# Mutating a minibinder against an SprT-like protein

The target is an SprT-like domain-containing protein from Planctomycetota. Its binding site joins the N-terminal region, a nearby strand and loop, and a short helix. The binder has 66 residues.

Target sequence: MNMWDAKAMAEGLMREHGLLPRWSFGFNQRKRTLGLCDYGKKRIELSVHLVHGNDEEAVRDTLLHEIAHAIAGAKAGHGEKWKRVCIEIGARPERCDRSASMPKGKWMASCAGCGHEHTRHRRPLKGRTYYCRECGARAGELVFRRDGGEKLKASQG

Starting binder: QSKKEALYRAIKEVLKEKAEEEENPSFYEYLMSNLEDATLEQLLYFIYVFIDEEIYREIIRRVEAQ

Folding the sequences together gives this model.
């Protein structure tokens, strides 16, 4: 999606739901987060990587999720109040957009417990053990390898 | 417009250098495509959002050298 079209859509949606001018919109360059609602600064952000890799529908869905956070308030999290706001404004009451395309990290691991692929953008710390969030330490150890070559051992022994 | 053109050229040079460093030419080409017809205001917004302080000073130095 064009970046300036996404900004205009964001500001339009924020105005429709009563957030402007008290709240503001901006972009960030986060590679792992689709959007952000900053209650302290009263700011909604989108990752420019989300906008680069996805169409208007996906970007709009992320915007509505963040707008729902702004409406529901900081204490609501992804709880019942937030879900009710999502339904009211036409957002899906789901914590994460599973269909969004985001940059993959160059460091890759597959979880032996669930088979899911995990990536990191930064080289894994030497000597640190990494685990799949779903499988945990017993079955979800991740051994990251750089795409196209270098393999790092996440644990020895 | 002269300031706009100087600013655009400086940003373009910095983005090309970053594209080579980070091995992500598609993303930087995307950014450049969004800046090609950008207004001065959009260029300034882009710098504020996407450029750290060190790179910002370099862009300003290149603009002033023109």
């Amino acid at each position: 999606m064009n970046m300036w079209d996404a900004k205009a859509m964001a500001e339009g949606l924020m105005r429709e739901h009563g957030l402007l001018p008290r709240w503001s919109f901006g972009f960030n360059q986060r590679k792992r987060t689709l959007g952000l609602c900053d209650y302290g600064k009263k700011r909604i952000e989108l990752s420019v990587h989300l906008v680069h890799g996805n169409d208007e529908e996906a970007v709009r869905d992320t915007l509505l999720h963040e707008i729902a956070h702004a409406i529901a308030g900081a204490k609501a999290g992804h709880g019942e109040k937030w879900k009710r706001v999502c339904i009211e404004i036409g957002a899906r009451p789901e914590r994460c957009d599973r269909s969004a395309s985001m940059p993959k990290g160059k460091w890759m691991a597959s979880c032996a417990g669930c088979g899911h692929e995990h990536t990191r953008h930064r080289r894994p710390l030497k000597g640190r053990t990494y685990y799949c969030r779903e499988c945990g330490a017993r079955a979800g150890e991740l051994v990251f390898r750089r795409d196209g070559g270098e393999k790092l051992k996440a644990s020895q022994g | 417009q002269s300031k706009k053109e100087a600013l655009y050229r400086a940003i373009k040079e910095v983005l090309k250098e970053k594209a080579e460093e980070e091995e992500n030419p598609s993303f930087y080409e995307y950014l450049m495509s969004n800046l090609e017809d950008a207004t001065l205001e959009q260029l300034l917004y882009f710098i504020y959002v996407f450029i750290d302080e060190e790179i910002y000073r370099e862009i300003i130095r290149r603009v002033e050298a023109q």

Every structure and effect described here is computed, and none has been confirmed by experiment. Each mutant is built from and compared with the reference, the best design so far. Residues belong to the binder unless labelled as the target's.

At the start, helix 2 presents F27, Y30 and N34 to the target's N-terminus and its residues V48, H49 and H52. Helix 3 presents Q42, Y45, F46, V49 and F50 to target M3, W4, K7, F27, Q29 and V48.

## The two contact helices and their loops

When E22R and Q42R are introduced, the predicted complex is far weaker. In the reference, loop residue E22 grazes target K106 and Q42 rests against target W4. The added positive charge may be unwelcome near the lysine, but the mutant has no reliable placement from which to judge.

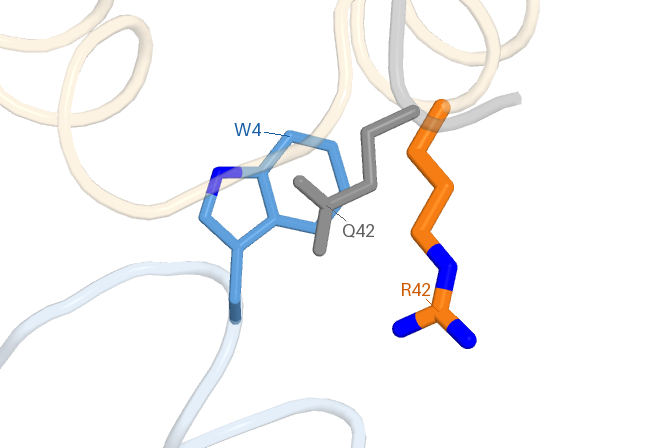
Q42R beside target W4, overlaid on the reference pose, with the old side chain gray, the new one orange and target residues blue. Throughout, dashed lines are the polar contacts of just the one model drawn; only those that persist from model to model count as bonds in the text.

Q42R with Y45E leaves predicted affinity about as it is. R42 still lies against target W4, so arginine can be accommodated here. Y45 loses its packing on target W4 and F27 and its hydrogen bond to the latter's backbone, but E45 forms a salt bridge with target K7, which may compensate. Y30 also loses its bond to the target M3 backbone. The reference stays.

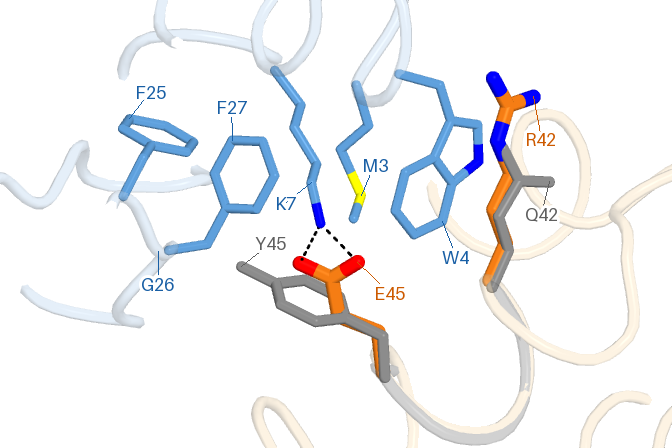
Y45E and Q42R with target W4, K7 and F27.

The complex with the binder bearing F27Y and Y30W is likely tighter than with the reference. Y27 keeps the phenylalanine's contacts with target V48, H49 and H52. W30 gives up the hydrogen bond to the target M3 backbone, keeps the one to target M1, and extends its packing from target H52 to M3, V48 and V51. The larger ring plausibly covers this nonpolar patch better, although its effect is not isolated. Both mutations enter the reference.

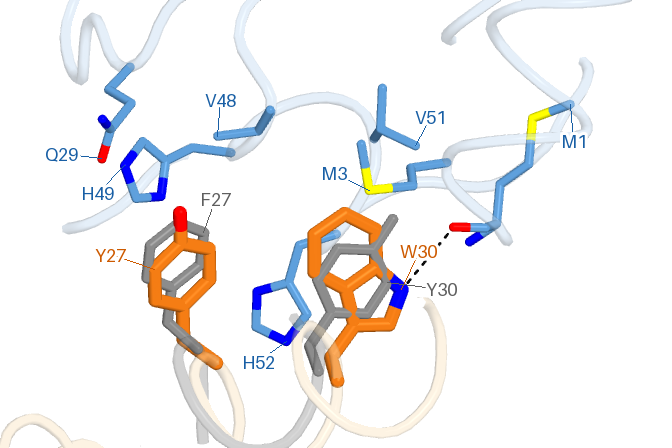
Y30W and F27Y with target M1, M3, V48, H49, V51 and H52.

Introducing E22Y and Q42V sharply lowers predicted affinity, and the binder finds no dependable position. A charge near target K106 is gone, and valine may be too short to reach target W4 as glutamine does. Both substitutions of E22 accompany large losses, but each has a partner mutation.

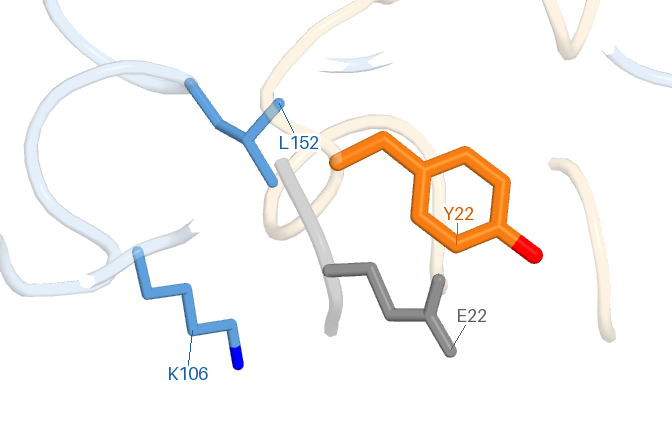
E22Y with target K106 and L152.

When N34Q and A38L are introduced, the modelled complex is weaker. Q34 preserves the hydrogen bonds to target N2, M3 and W4, while L38 and F46 gain packing on target W4. However, Y45 loses its bond to the target F27 backbone, and F50 leaves off packing against target Q29. Added contact in one place may disturb the fit in another.

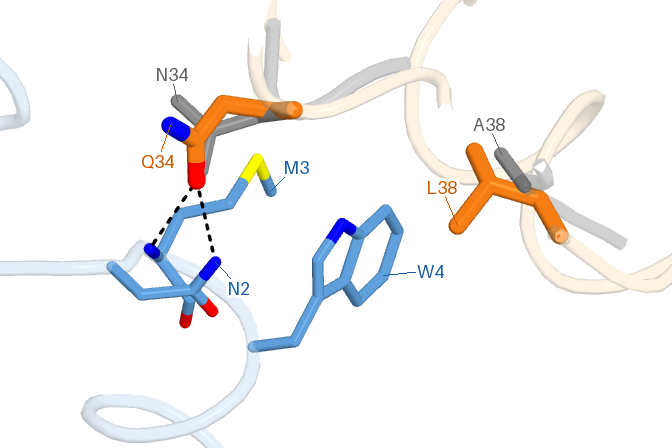
N34Q and A38L with target N2, M3 and W4.

E23L, L35Y and Y45R together greatly weaken predicted affinity, leaving the binding geometry unresolved. E23 and L35 make only glancing contacts in the reference, with target K106 and W4 respectively. Y45 lies against target K7, where arginine could be repelled, though the three effects cannot be separated.

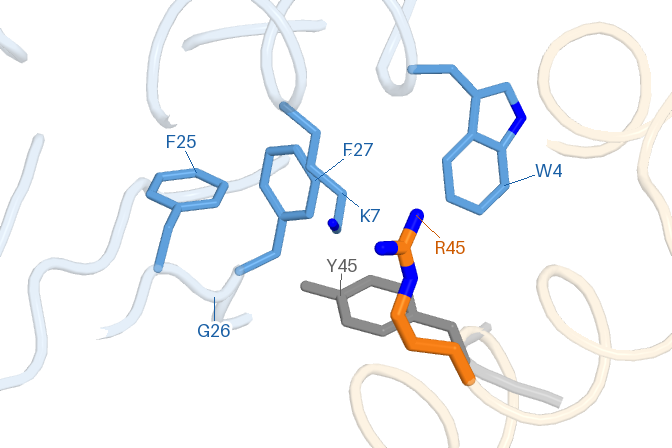
Y45R overlaid on the reference pose, with target W4, K7 and F27.

With L35F and Q42R, the complex is likely looser than with the reference. F35 only brushes target W4, as leucine does, and R42 packs there in place of glutamine. These contacts do not explain the loss.

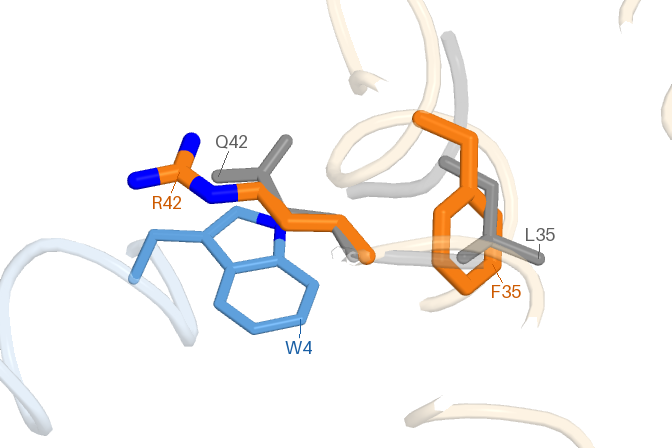
Q42R and L35F beside target W4.

## Helix 3 around target M3 and Q29

Introducing A38L, V49N and F50V raises predicted affinity. L38 and F46 gain contact with target W4. N49 gives up valine's packing on target F27 and its backbone bond to target Q29, and merely skims both. V50 no longer packs on target Q29 or V48, but retains contact with target M3 and its own backbone bond to target Q29. Y45 loses its bond to the target F27 backbone.

A less bulky end to helix 3 may let the binder seat more comfortably, but no single mutation can claim the gain. All three are carried forward.

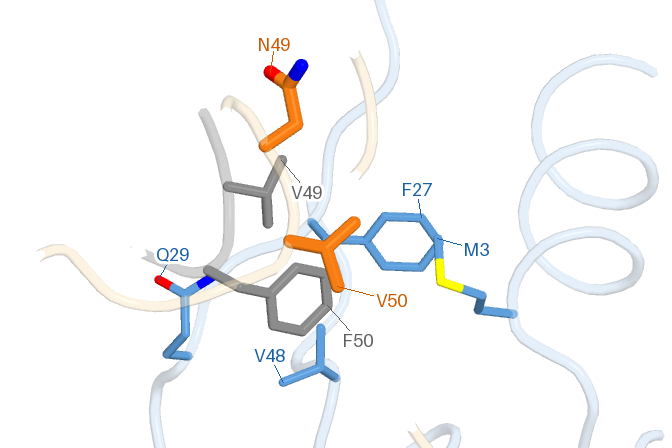
F50V and V49N with target M3, F27, Q29 and V48.

## Helix 2 and the target's N-terminus

When Y27T and W30L are introduced, the predicted complex is much weaker and the binder shifts. T27 leaves target V48, H49 and H52 to hydrogen-bond with target Q29. L30 still packs on that helix but cannot make tryptophan's bond to the target M1 backbone. S26 loses its bond to target H52, and N34 its bonds to target N2 and M3. New contacts from D37 and F46 do not make up for this, suggesting that the two rings help hold helix 2 in register.

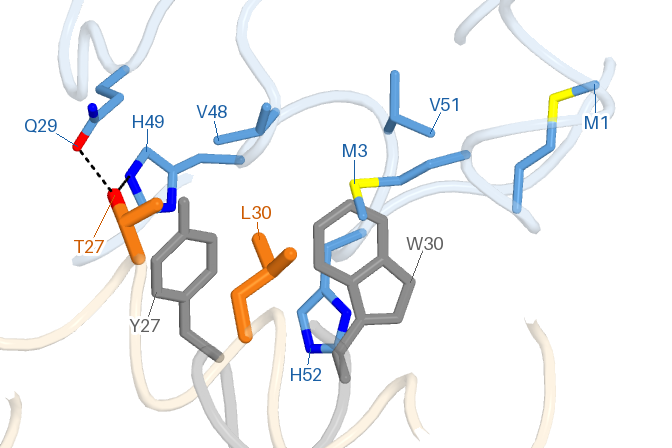
W30L and Y27T with target M1, M3, Q29, V48, H49 and H52.

W30T with N34R severely reduces predicted affinity, and no trustworthy pose emerges. Threonine probably cannot span target M3, V51 and H52 as tryptophan does. Arginine, meanwhile, replaces a compact amide that hydrogen-bonds to target N2 and the M3 backbone.

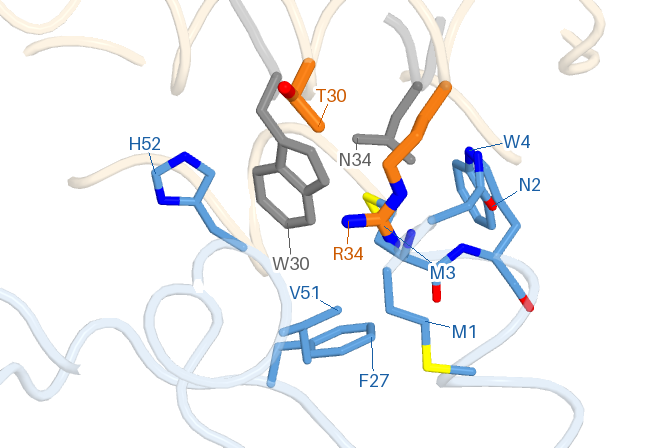
W30T and N34R overlaid on the reference pose, with target M1, N2, M3, V51 and H52.

## The interface rim and the aromatic contacts

The complex with the binder bearing E23A and S26V is likely far looser than with the reference, and its arrangement is uncertain. Valine lacks the hydroxyl that serine offers target H52, while alanine removes a charge near target K106. Either loss could matter.

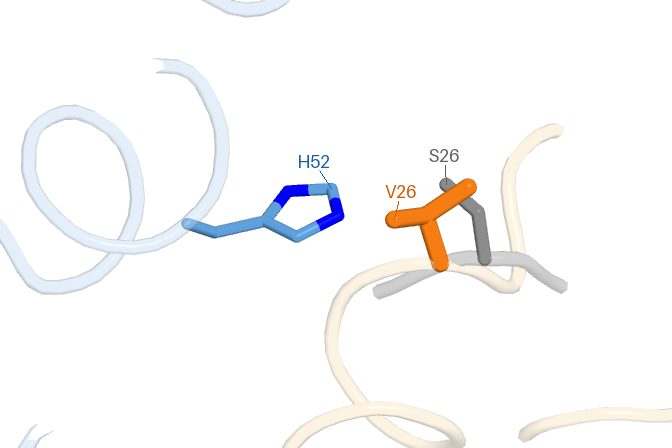
S26V overlaid on the reference pose, beside target H52.

Introducing E23D and L38Y lowers predicted affinity steeply, with no settled docking position. Aspartate keeps the charge near target K106 on a shorter side chain. Tyrosine may be too bulky where L38 meets target W4, but the loop mutation could equally contribute.

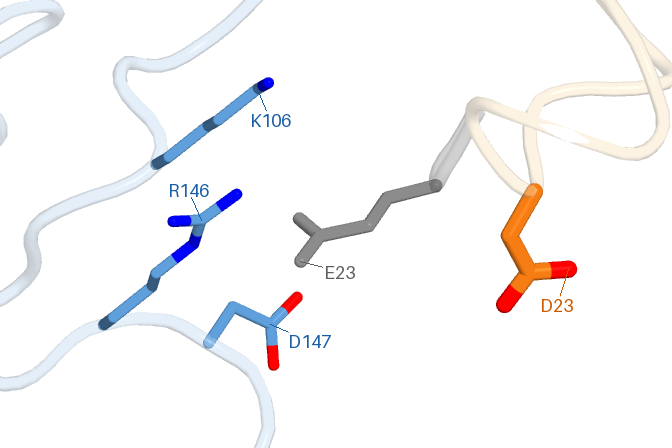
E23D overlaid on the reference pose, with target K106, R146 and D147.

When S26H and F46L are introduced, the computed complex is far weaker and cannot be placed reliably. Histidine may crowd target H52, to which the small serine hydrogen-bonds. Leucine also offers less surface than F46 for covering target M3 and W4.

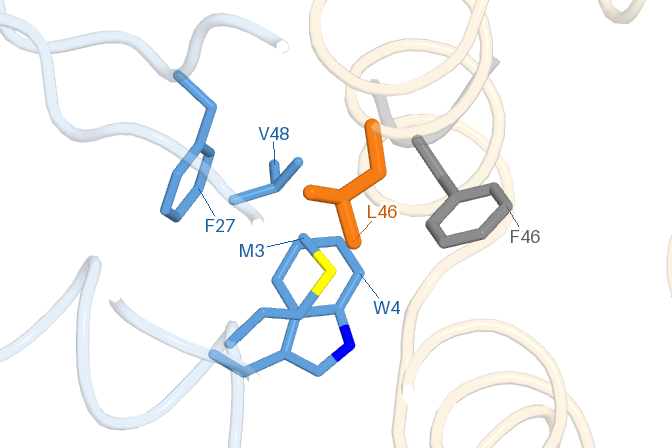
F46L overlaid on the reference pose, with target M3, W4, F27 and V48.

Y27W with Y45F strongly weakens predicted affinity and leaves the pose in doubt, although both positions remain aromatic. Tryptophan may not fit against target V48, H49 and H52. F45 lacks the hydroxyl of the tyrosine that packs on target W4, K7 and F27, but that tyrosine has no steady hydrogen bond to the target in this reference, so the cause is unclear.

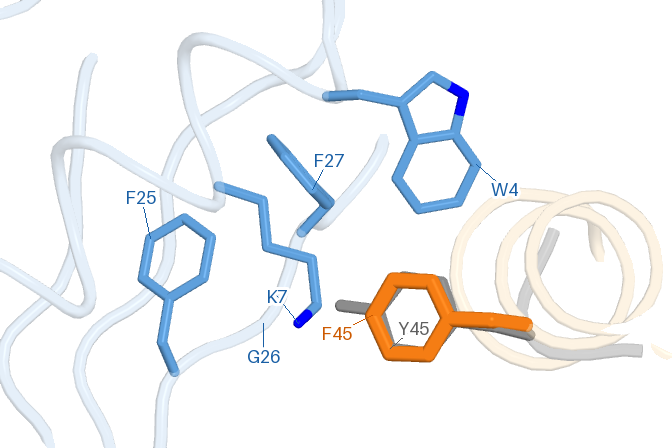
Y45F with target W4, K7 and F27.

With Y27R and Y45L, the complex is likely much looser than with the reference, and no convincing binding mode appears. Both rings are lost, and a positive charge arrives where Y27 meets target V48, H49 and H52. Poorer packing on both helices is a reasonable inference.

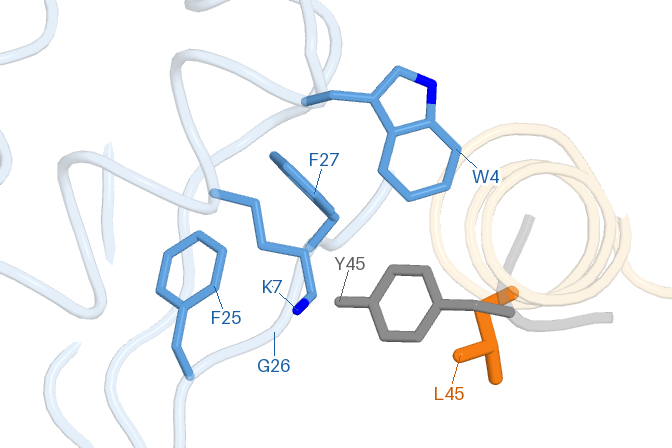
Y45L overlaid on the reference pose, with target W4, K7 and F27.

## Contacts around target M3 and W4

Introducing N34D, Q42V and D52H greatly lowers predicted affinity, leaving the binder without a well-defined position. Aspartate matches asparagine in size but cannot donate a side-chain hydrogen bond, which may matter beside target N2 and M3. The other mutations alter residues that pack on target W4 and Q29, so the cause may be shared.

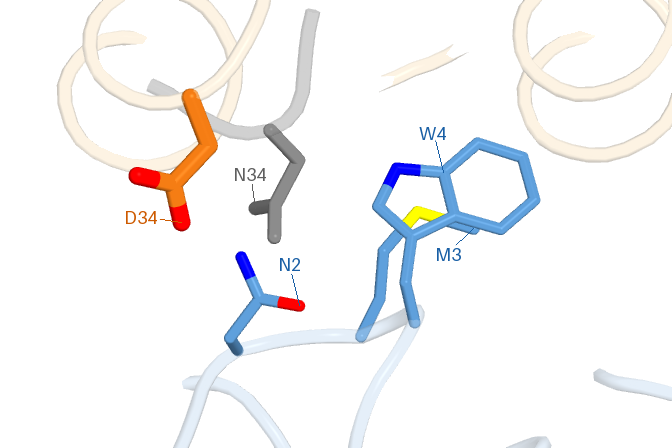
N34D overlaid on the reference pose, with target N2, M3 and W4.

When N34Q and L38A are introduced, the predicted complex is tighter. Q34 maintains the hydrogen bonds to target N2 and the M3 backbone, along with its own backbone bond to target W4. Restoring A38 removes packing on target W4 at both 38 and 46, so the contacts do not explain the gain. N34Q earlier accompanied a loss, with L38, V49 and F50 present, which suggests that context matters. Both mutations enter the reference.

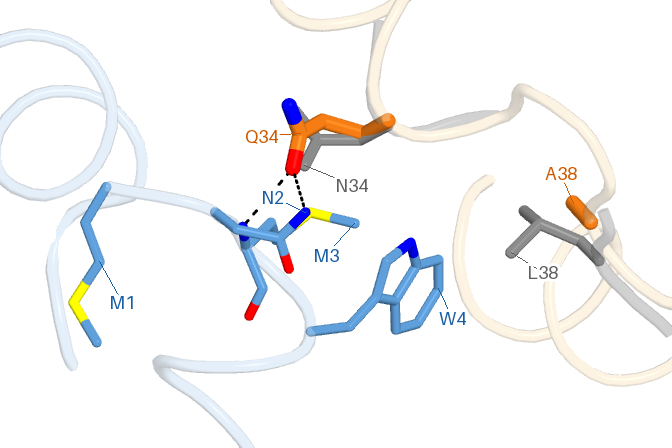
N34Q and L38A with target M1, N2, M3 and W4.

S26T, Q42L and Y45Q together weaken predicted affinity by a large margin. T26 loses serine's hydrogen bond to target H52, and W30 loses its bond to the target M1 backbone. L42 keeps contact with target W4 and F46 regains it, but Q45 only grazes target W4 and K7. Unlike glutamate, glutamine has no salt bridge to offset the missing ring.

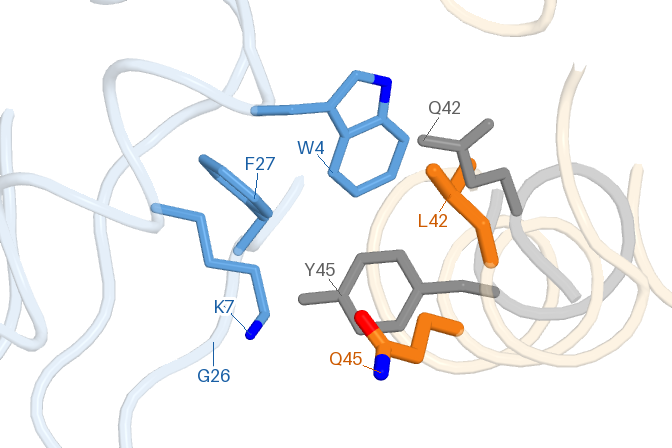
Y45Q and Q42L with target W4, K7 and F27.

The complex with the binder bearing E23A, L31M and V50F is likely looser than with the reference. A23 loses faint contacts with target D147 and G148, and M31 loses one with target V48. F50 adds packing on target F27 and V48. The result is consistent with a preference for a small residue at 50, without isolating it.

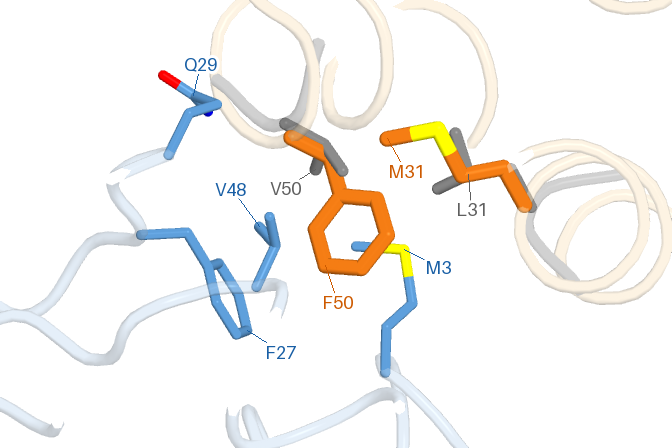
V50F and L31M with target M3, F27, Q29 and V48.

## What the target asks of a binder

The best design carries F27Y, Y30W, N34Q, V49N and F50V. It is predicted to bind far better than the starting binder, with a confidently modelled interface.

Best design: QSKKEALYRAIKEVLKEKAEEEENPSYYEWLMSQLEDATLEQLLYFIYNVIDEEIYREIIRRVEAQ

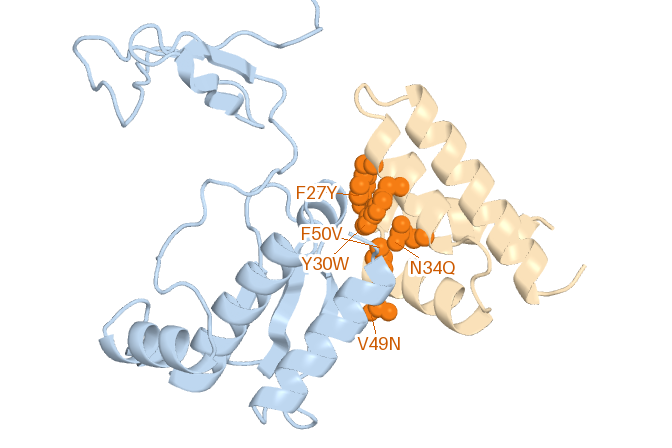
The whole complex, with the target pale blue, the binder pale orange and side chains that differ from the start as orange spheres.

On helix 2, the predictions favor serine at 26 to hydrogen-bond with target H52, tyrosine at 27 against target V48, H49 and H52, and tryptophan at 30 to cover target M3, V48 and V51 while bonding to the target M1 backbone. Position 34 suits a neutral amide that bonds to target N2 and M3, with glutamine favored alongside A38.

On helix 3, they favor Q42 against target W4, Y45 across target W4, K7 and F27, and F46 on target M3, followed by N49 and a compact V50. Glutamate paired with target K7 is a possible alternative at 45, seen only in the starting background with R42.

The predictions argue against shrinking the rings at 27 and 30, enlarging 26, placing a charge at 34, or replacing E22 and E23. Because mutations always come in groups, these preferences are inferences, and extra packing alone is a poor guide to predicted affinity.